# Designing a minibinder for a DUF4123 protein surface

This site on the DUF4123 domain-containing protein from Schleiferilactobacillus poses a mixed chemical problem. Leucines lie among charged and small polar side chains, so a binder has to cover nonpolar surface while finding partners for the polar groups it shields from water. All structures and binding effects described here are predicted by computation, not measured in a laboratory.

Target sequence: MTTLITVLGSAEYLHSKQANLPASRLLVPWHDDGDALLYSVTNRTLPQFSAAAYFSETNRLGIFGLDDFYHFWYLHFKRTDNALFNNALTPAFLQNILNQTGAAGLWLGQSATEKRAWLMILAVQEPPLAGGHLRDQAPAQMQDYIERSRHSLSGFFAHVYITEEKANAIRSTGEPAAPTA

Starting binder, 73 residues: HINIPNVILLLKEIEKLMKFLPGGEAVFGAYPDDDEYEGKIKYNNQPIFVYEKKLDDVLKKAIKEIEKLIKEQ

Folding the sequences together gives this model.
Amino acid sequence: MTTLITVLGSAEYLHSKQANLPASRLLVPWHDDGDALLYSVTNRTLPQFSAAAYFSETNRLGIFGLDDFYHFWYLHFKRTDNALFNNALTPAFLQNILNQTGAAGLWLGQSATEKRAWLMILAVQEPPLAGGHLRDQAPAQMQDYIERSRHSLSGFFAHVYITEEKANAIRSTGEPAAPTA
Amino acid sequence: HINIPNVILLLKEIEKLMKFLPGGEAVFGAYPDDDEYEGKIKYNNQPIFVYEKKLDDVLKKAIKEIEKLIKEQ
């Protein structure tokens, strides 16, 4: 029912678009030079954004706090792996991911334009570990799906974001933006 | 079962058409266990996926999608 719309771009470009996209929020990358991410939750398409990605919510657990680190996991699958993944999406499986990663919240959506593509978002209160990845703490079954996704043409991608508000607060206090490995 | 000369012509057409989409990509892969080919066309951070059992068919489908992107440009 709920659709998450995401648009990637520079923070400057995405700020210019927020005036035309009510209830949108800007996420900035944690500890990398990647694009910022503008998101909105709506029941509508936004045809003004040719580069927008649309994900239909399939599951949501827990709480997404403004001070959390948001781990975005983009999963693409071959046909048979997608069937297995889709059939494995039980409340117990998703709760186990949340429990073992220590995440406070989990959101899962399927791409509106590619049924073999998924976005999982995990809200984690702790900063990312230096030299490690949150996915390494996921249940073995979830790690297997991540590995299966790596064997698709489009693969698996992970990014960590924080809110623009959190990024500004870090700069204002003089604290380092992120620990280094 | 692959018509190699036809595939070469289709790949050359894809190369030609992609020149009209600066910064774009087209990649293709085979999944033998699924008896399927996948094509991914990416332009302006927007991926388009095409699937067919035969390689030449996935390339033809990709050409149609690329032509559509060029027309909408």
């Amino acid at each position: 029912m709920t659709t998450l719309i995401t648009v990637l771009g520079s923070a400057e470009y995405l700020h210019s678009k927020q005036a035309n996209l009510p209830a949108s929020r800007l996420l900035v990358p944690w500890h990398d030079d990647g694009d910022a991410l503008l998101y909105s939750v709506t029941n509508r398409t936004l045809p003004q954004f040719s580069a927008a990605a649309y994900f239909s919510e399939t599951n949501r657990l827990g709480i997404f706090g403004l001070d959390d680190f948001y781990h975005f996991w983009y999963l693409h699958f071959k046909r048979t792996d997608n069937a297995l993944f889709n059939n494995a999406l039980t409340p117990a499986f998703l709760q186990n991911i949340l429990n073992q990663t220590g995440a406070a919240g989990l959101w899962l959506g399927q791409s509106a334009t590619e049924k073999r593509a998924w976005l999982m978002i995990l809200a984690v209160q702790e900063p990312p570990l230096a030299g490690g990845h949150l996915r390494d703490q996921a249940p073995a079954q979830m790690q297997d799906y991540i590995e299966r996704s790596r064997h698709s043409l489009s693969g698996f991608f992970a990014h960590v974001y924080i809110t623009e508000e959190k990024a500004n607060a870090i700069r204002s206090t003089g604290e380092p933006a992120a620990p280094t490995a | 079962h692959i018509n190699i000369p036809n595939v070469i012509l289709l790949l050359k057409e894809i190369e030609k058409l992609m020149k009209f989409l600066p910064g774009g990509e087209a990649v293709f892969g085979a999944y033998p266990d699924d008896d399927e080919y996948e094509g991914k066309i990416k332009y302006n951070n927007q991926p388009i996926f095409v699937y067919e059992k035969k390689l030449d068919d996935v390339l033809k489908k990709a050409i149609k999608e690329i032509e559509k992107l060029i027309k909408e440009q």

The binder presents three strands and nearby loops to the target. Each variant makes its substitutions in the best design so far and is compared with it.

## 1. Asn45 to Tyr

Should I expect Asn45 to Tyr to leave binding intact, or change it?

Result: Predicted binding changes for the worse. Asn45, in a binder loop, only grazes target Leu8, Asp35 and Ala51. With Tyr the binder has no reliable placement, so the contacts cannot explain the loss. Asn stays.

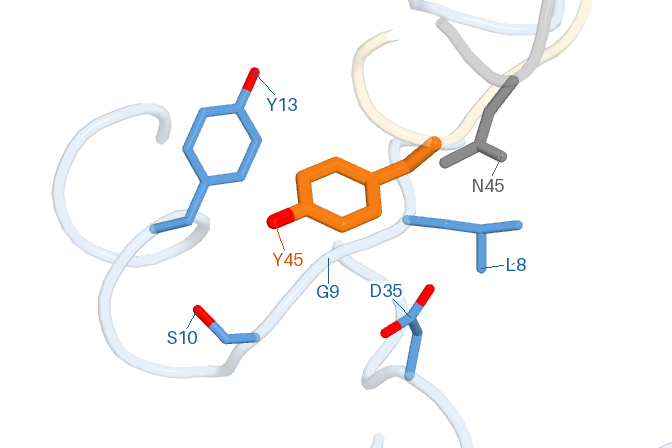
Asn45 to Tyr, with the old side chain gray, the new one orange, and target Leu8, Gly9, Ser10, Tyr13 and Asp35 blue. In every panel, a dashed line is a polar contact in that particular model; only those that persist from model to model count as bonds in the text.

## 2. Tyr31 to Phe

Is the Tyr31 to Phe variant predicted to bind more tightly than the best design so far?

Result: No; predicted binding is far weaker. On the first strand, Tyr31 rests against target Lys78 and Ser152 and hydrogen-bonds to the backbone of Leu153. Phe keeps the ring but lacks the hydroxyl, and no convincing complex emerges, suggesting that this hydrogen bond anchors the binder. Tyr stays.

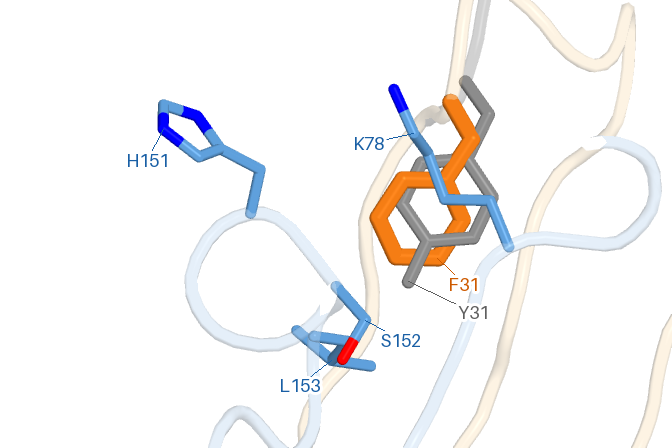
Tyr31 to Phe, overlaid on the earlier design's pose, with target Lys78, His151, Ser152 and Leu153.

## 3. Val27 to Tyr

What's the verdict on Val27 to Tyr?

Result: Unfavourable, with weaker predicted binding. Val27, also on the first strand, lies against target Leu153. With Tyr the binder's position becomes uncertain, perhaps because a large ring fits poorly where a compact side chain sat. Val stays.

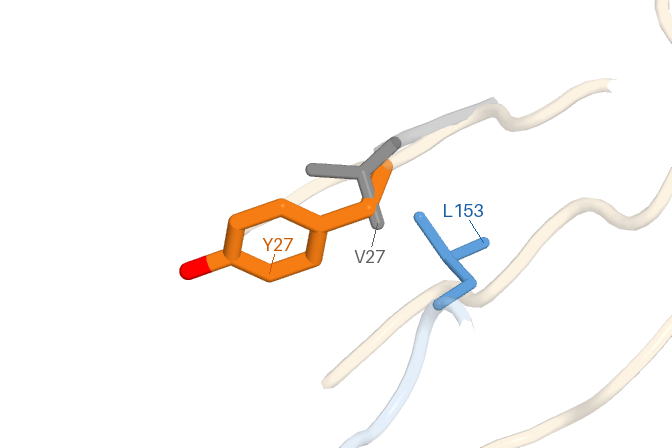
Val27 to Tyr beside target Leu153.

## 4. Phe28 to Leu

Should I expect Phe28 to Leu to alter binding?

Result: Yes, modelled binding becomes much worse. Phe28 on the first strand only brushes target Leu153, yet the Leu variant cannot be placed reliably. So slight a contact does not explain the loss; the ring may instead support the binder's own fold. Phe stays.

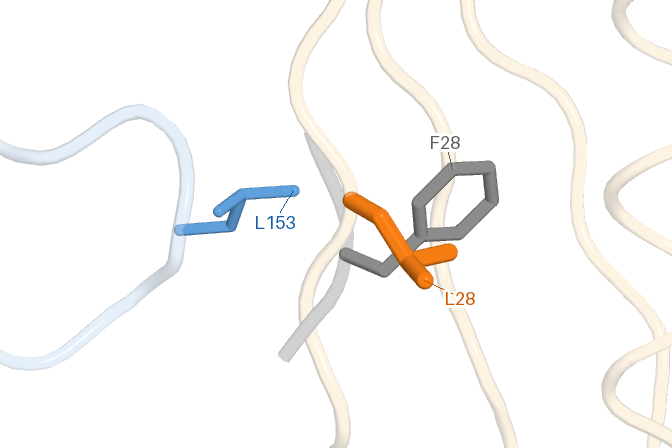
Phe28 to Leu beside target Leu153.

## 5. Pro47 to Glu

Does the Pro47 to Glu variant bind more tightly in the prediction?

Result: Yes, it is predicted to bind more tightly. Neither residue makes a lasting target contact here, so the contacts offer no explanation. Position 47 is in the third strand, and replacing proline, which lacks a backbone NH, may make that strand more regular. Glu47 is carried forward.

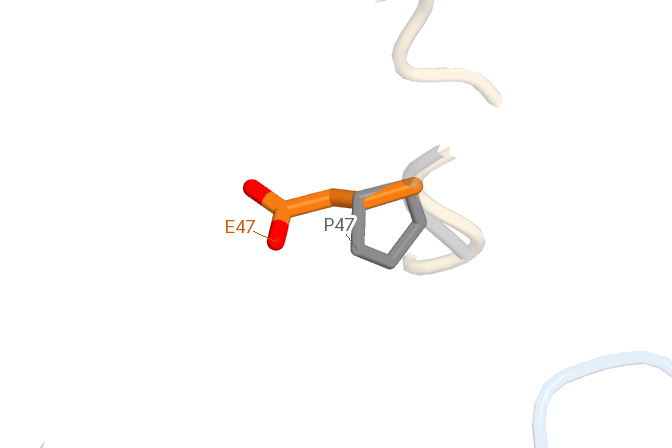
Pro47 to Glu, with no target residue near enough to draw.

## 6. Lys40 to Leu

What's the verdict on Lys40 to Leu?

Result: Neutral. Predicted binding is about the same. On the second strand, Lys40 scarcely reaches target Leu153 and Ser154, whereas Leu nestles against both. However, binder Tyr31 loses contact with target Ser152, and binder Asp34 loses its hydrogen bond to the target's Thr80 backbone, possibly cancelling the gain. Lys stays.

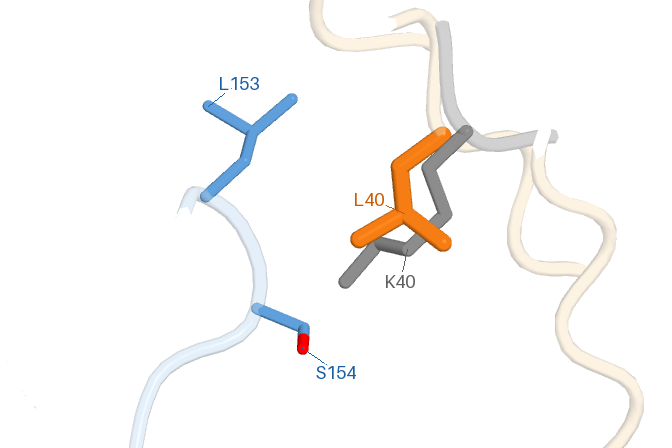
Lys40 to Leu with target Leu153 and Ser154.

## 7. Phe28 to Leu and Asp34 to Tyr

Should I expect Phe28 to Leu with Asp34 to Tyr to preserve binding, or change it?

Result: Predicted binding changes greatly for the worse. Binder Phe28 skims target Leu153, while loop residue Asp34 contacts and hydrogen-bonds to target Arg79 and Thr80. The variant has no dependable pose and is dropped. Leu28 was already very damaging alone, so the effect of Tyr34 remains unclear.

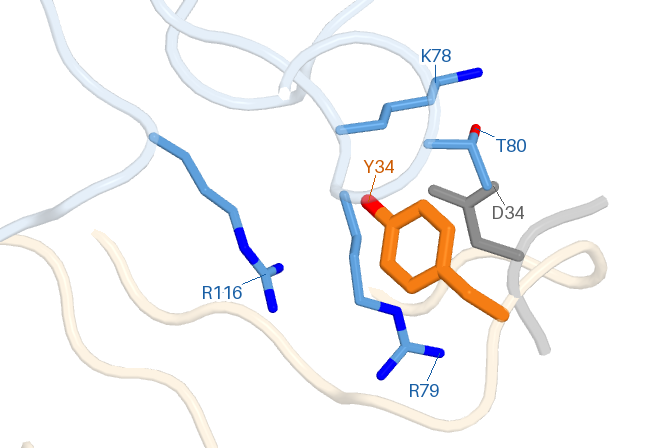
Asp34 to Tyr with target Lys78, Arg79, Thr80 and Arg116.

## 8. Asn45 to Tyr

With Glu47 in the binder, is the Asn45 to Tyr variant expected to bind more tightly?

Result: No, predicted binding is essentially unchanged. Tyr turns Asn's glancing contacts into packing against target Leu8 and Ala51 and a hydrogen bond to Asp35, with no net benefit. The same substitution hurt in variant 1, so its effect appears to depend on the surrounding sequence. Asn stays.

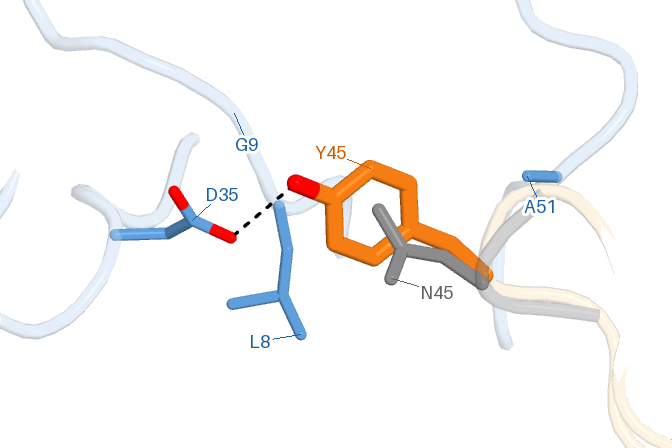
Asn45 to Tyr with target Leu8, Gly9, Asp35 and Ala51.

## 9. Glu38 to Ser

What's the verdict on Glu38 to Ser?

Result: Unfavourable: computed binding weakens. Glu38 on the second strand leans against target Leu153, probably through its methylene groups. Ser hardly reaches that leucine, and a small polar side chain is plausibly a poor partner for it. Glu stays.

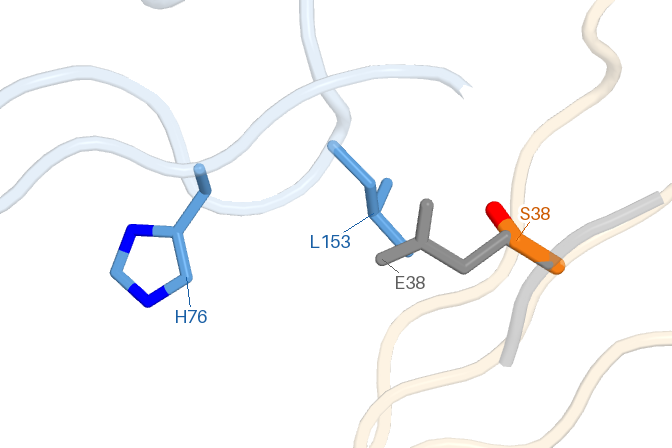
Glu38 to Ser with target His76 and Leu153.

## 10. Asn45 to Lys

Should I expect Asn45 to Lys to leave binding intact, or change it?

Result: It leaves predicted binding intact. Where Asn makes only faint contact, Lys lies against target Leu8 and forms a salt bridge with Asp35. Binder Gln46 also picks up contact with target Ala51. The charge pair may only just repay the cost of shedding water. Asn stays.

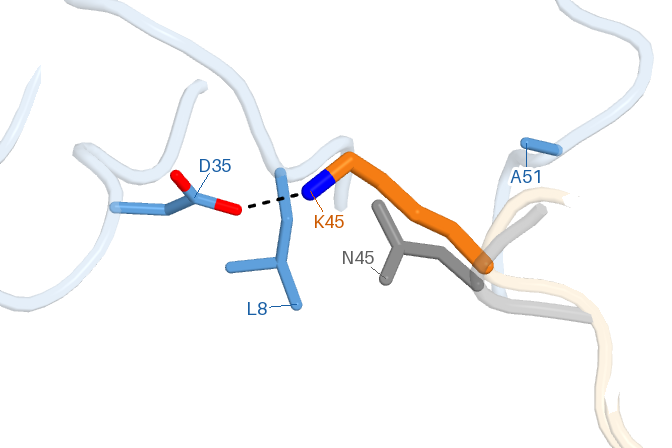
Asn45 to Lys with target Leu8, Asp35 and Ala51.

## 11. Lys40 to Leu and Asn45 to Tyr

Does combining Lys40 to Leu with Asn45 to Tyr tighten predicted binding?

Result: No, modelled binding is essentially unchanged. Two marginal contacts become firmer: Leu40 meets target Leu153 and Ser154, and Tyr45 meets target Leu8 and Asp35, hydrogen-bonding to the latter. Binder Gln46 gains contact with target Ala51, but binder Asp34 again loses its bond to the target's Thr80 backbone, which may offset these gains. The pair is not kept.

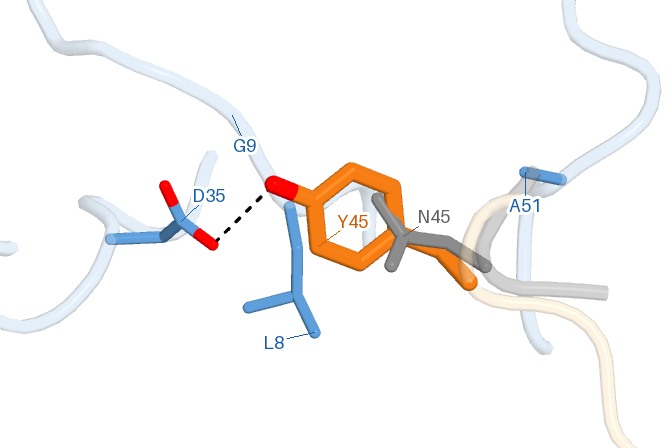
Asn45 to Tyr in the paired variant, with target Leu8, Gly9, Asp35 and Ala51.

## 12. Glu36 to Met and Glu38 to Leu

What's the verdict on Glu36 to Met with Glu38 to Leu?

Result: Strongly unfavourable, with far weaker predicted binding. On the second strand, Glu36 forms a salt bridge with target Arg116 and Glu38 touches target Leu153. Making both nonpolar leaves no trustworthy pose. Losing the salt bridge is a plausible cause, but a branched Leu could also fit badly. Both glutamates stay.

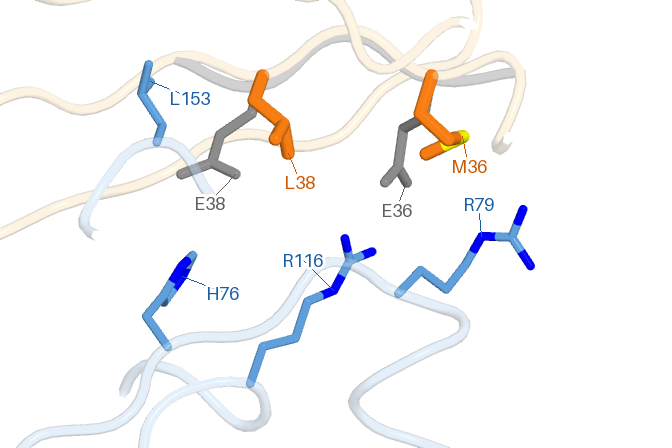
Glu36 to Met and Glu38 to Leu, overlaid on the earlier design's pose, with target His76, Arg79, Arg116 and Leu153.

## 13. Tyr31 to Gln

Should I expect Tyr31 to Gln to alter binding?

Result: Yes, predicted binding becomes far worse. Gln can form hydrogen bonds but lacks the ring that lies against target Lys78 and Ser152, and the variant finds no clear placement. Together with variant 2, this suggests the position needs both the ring and the hydroxyl that reaches the target's Leu153 backbone. Tyr stays.

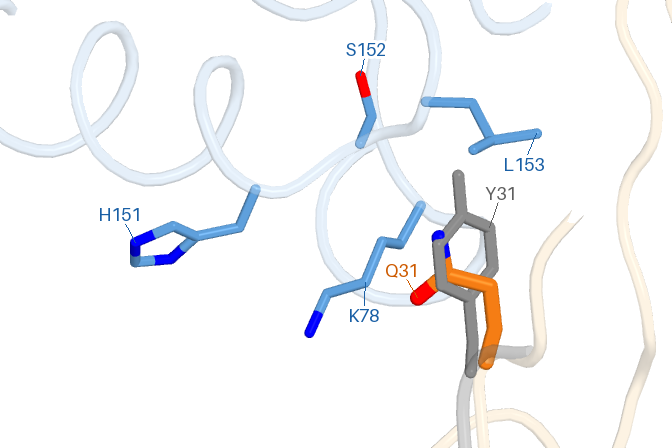
Tyr31 to Gln with target Lys78, His151, Ser152 and Leu153.

## 14. Glu38 to Ala and Asn45 to Tyr

Is the variant with Glu38 to Ala and Asn45 to Tyr expected to bind more tightly?

Result: Yes, predicted binding is tighter. Ala38 retains Glu's contact with target Leu153, while Tyr45 replaces Asn's light touch with packing against target Leu8 and Asp35 and a hydrogen bond to Asp35. Binder Tyr31 gains packing against target Leu153 as binder Val27 loses it, and binder Asp34 no longer rests against target Thr80.

Tyr45 alone was neutral in variant 8, which points to Ala38 or the combination, though Ala38 is not tested alone. Unlike Ser, Ala may offer the leucine a small, wholly nonpolar surface. Both substitutions are carried forward.

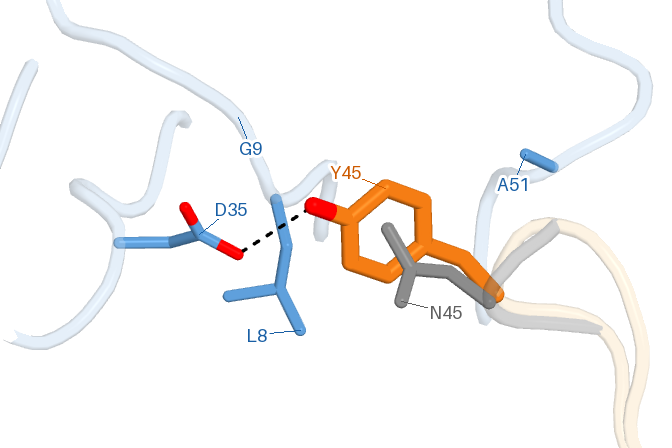
Asn45 to Tyr near target Leu8, Gly9, Asp35 and Ala51.

## 15. Asn44 to Gly

What's the verdict on Asn44 to Gly?

Result: Neutral. Computed binding is about the same. Loop residue Asn44 only brushes target Ala51, and Gly makes no lasting contact, although neighbouring Tyr45 now reaches target Gly9. The side chain at position 44 seems to contribute little. Asn stays.

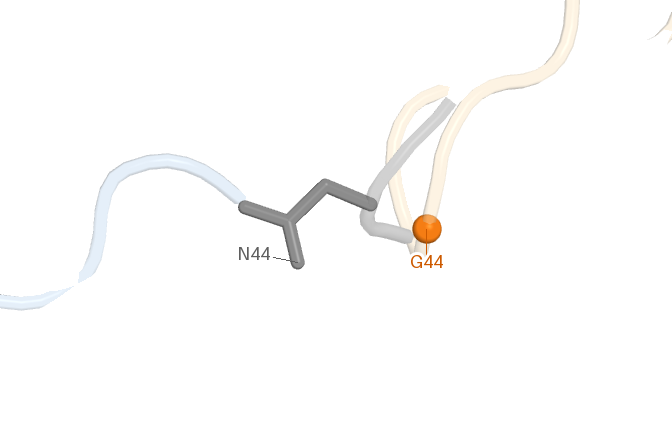
Asn44 to Gly, with no target residue close enough to show.

## 16. Lys40 to Leu

With Ala38 and Tyr45 in the binder, should I expect Lys40 to Leu to leave binding intact, or change it?

Result: Predicted binding changes for the better. Leu again settles against target Leu153 and Ser154, which Lys scarcely touches. This time no contacts are lost elsewhere, and binder Glu47 gains a hydrogen bond to target Ser154. The sequence differs from variant 11 only by Ala38, so that smaller neighbour may let Leu fit without disturbing the interface. Leu40 is carried forward.

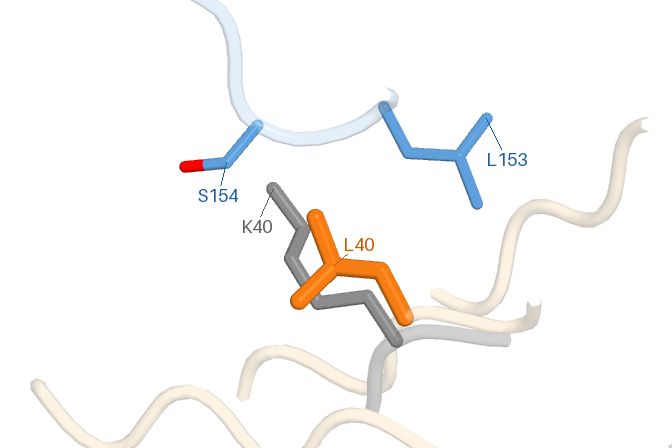
Lys40 to Leu beside target Leu153 and Ser154.

## 17. Tyr31 to Ala and Leu40 to Ser

Does Tyr31 to Ala with Leu40 to Ser give tighter predicted binding?

Result: No; modelled binding is far weaker. Ala removes the side chain that contacts target Lys78, Ser152 and Leu153 and bonds to the Leu153 backbone. Ser removes the nonpolar cover over target Leu153 and Ser154. No reliable complex remains. Earlier variants suggest losing Tyr31 could suffice, but the two effects are not separated. Neither substitution is kept.

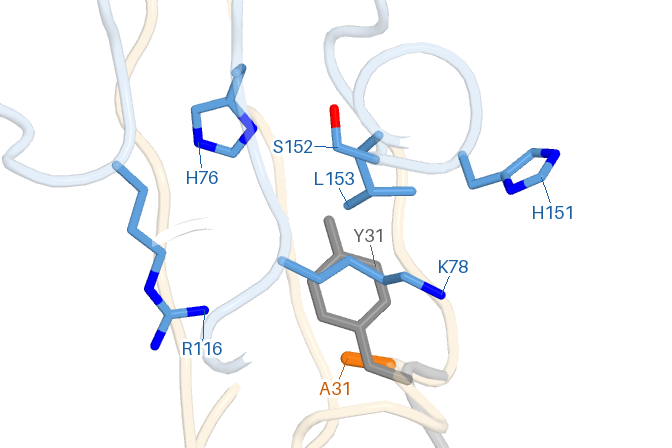
Tyr31 to Ala, overlaid on the earlier design's pose, with target residues including Lys78, Ser152 and Leu153.

## What this target wants from a binder

The best design overall is variant 16, carrying Glu38 to Ala, Lys40 to Leu, Asn45 to Tyr and Pro47 to Glu. Its predicted binding is far better than the starting design's, and its interface is modelled with confidence.

Final sequence: HINIPNVILLLKEIEKLMKFLPGGEAVFGAYPDDDEYAGLIKYNYQEIFVYEKKLDDVLKKAIKEIEKLIKEQ

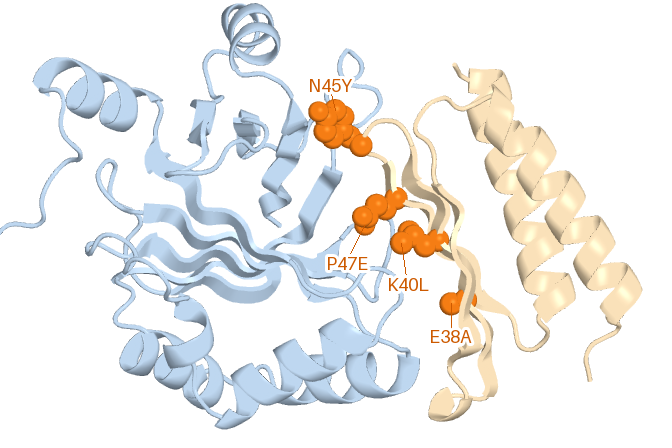
The whole final complex, with the target pale blue, the binder pale orange, and side chains that differ from the start as orange spheres.

The predictions favour an interface built around target Leu153. Binder Tyr31 supplies a ring and a hydrogen bond to that residue's backbone, while small Ala38 and larger Leu40 provide nonpolar cover.

Around this centre, the favoured design matches polar groups. Binder Asp34 engages target Arg79 and Thr80, and binder Glu36 pairs with target Arg79 and Arg116. Binder Tyr45 spans target Leu8 and Asp35, though it accompanies a gain only alongside Ala38. On the third strand, Glu47 is preferred to proline and bonds to target Ser154. Its neighbours Gln46, Phe49 and Tyr51 together cover target Ala51, His76, Glu114, Arg116 and Ser154, but alternatives there are untested.

The predictions argue against replacing binder Tyr31, placing Tyr at 27, Leu at 28 or Ser at 38, and combining Met36 with Leu38. They also favour judging a substitution in context, since the same new contact can be neutral in one design and helpful in another.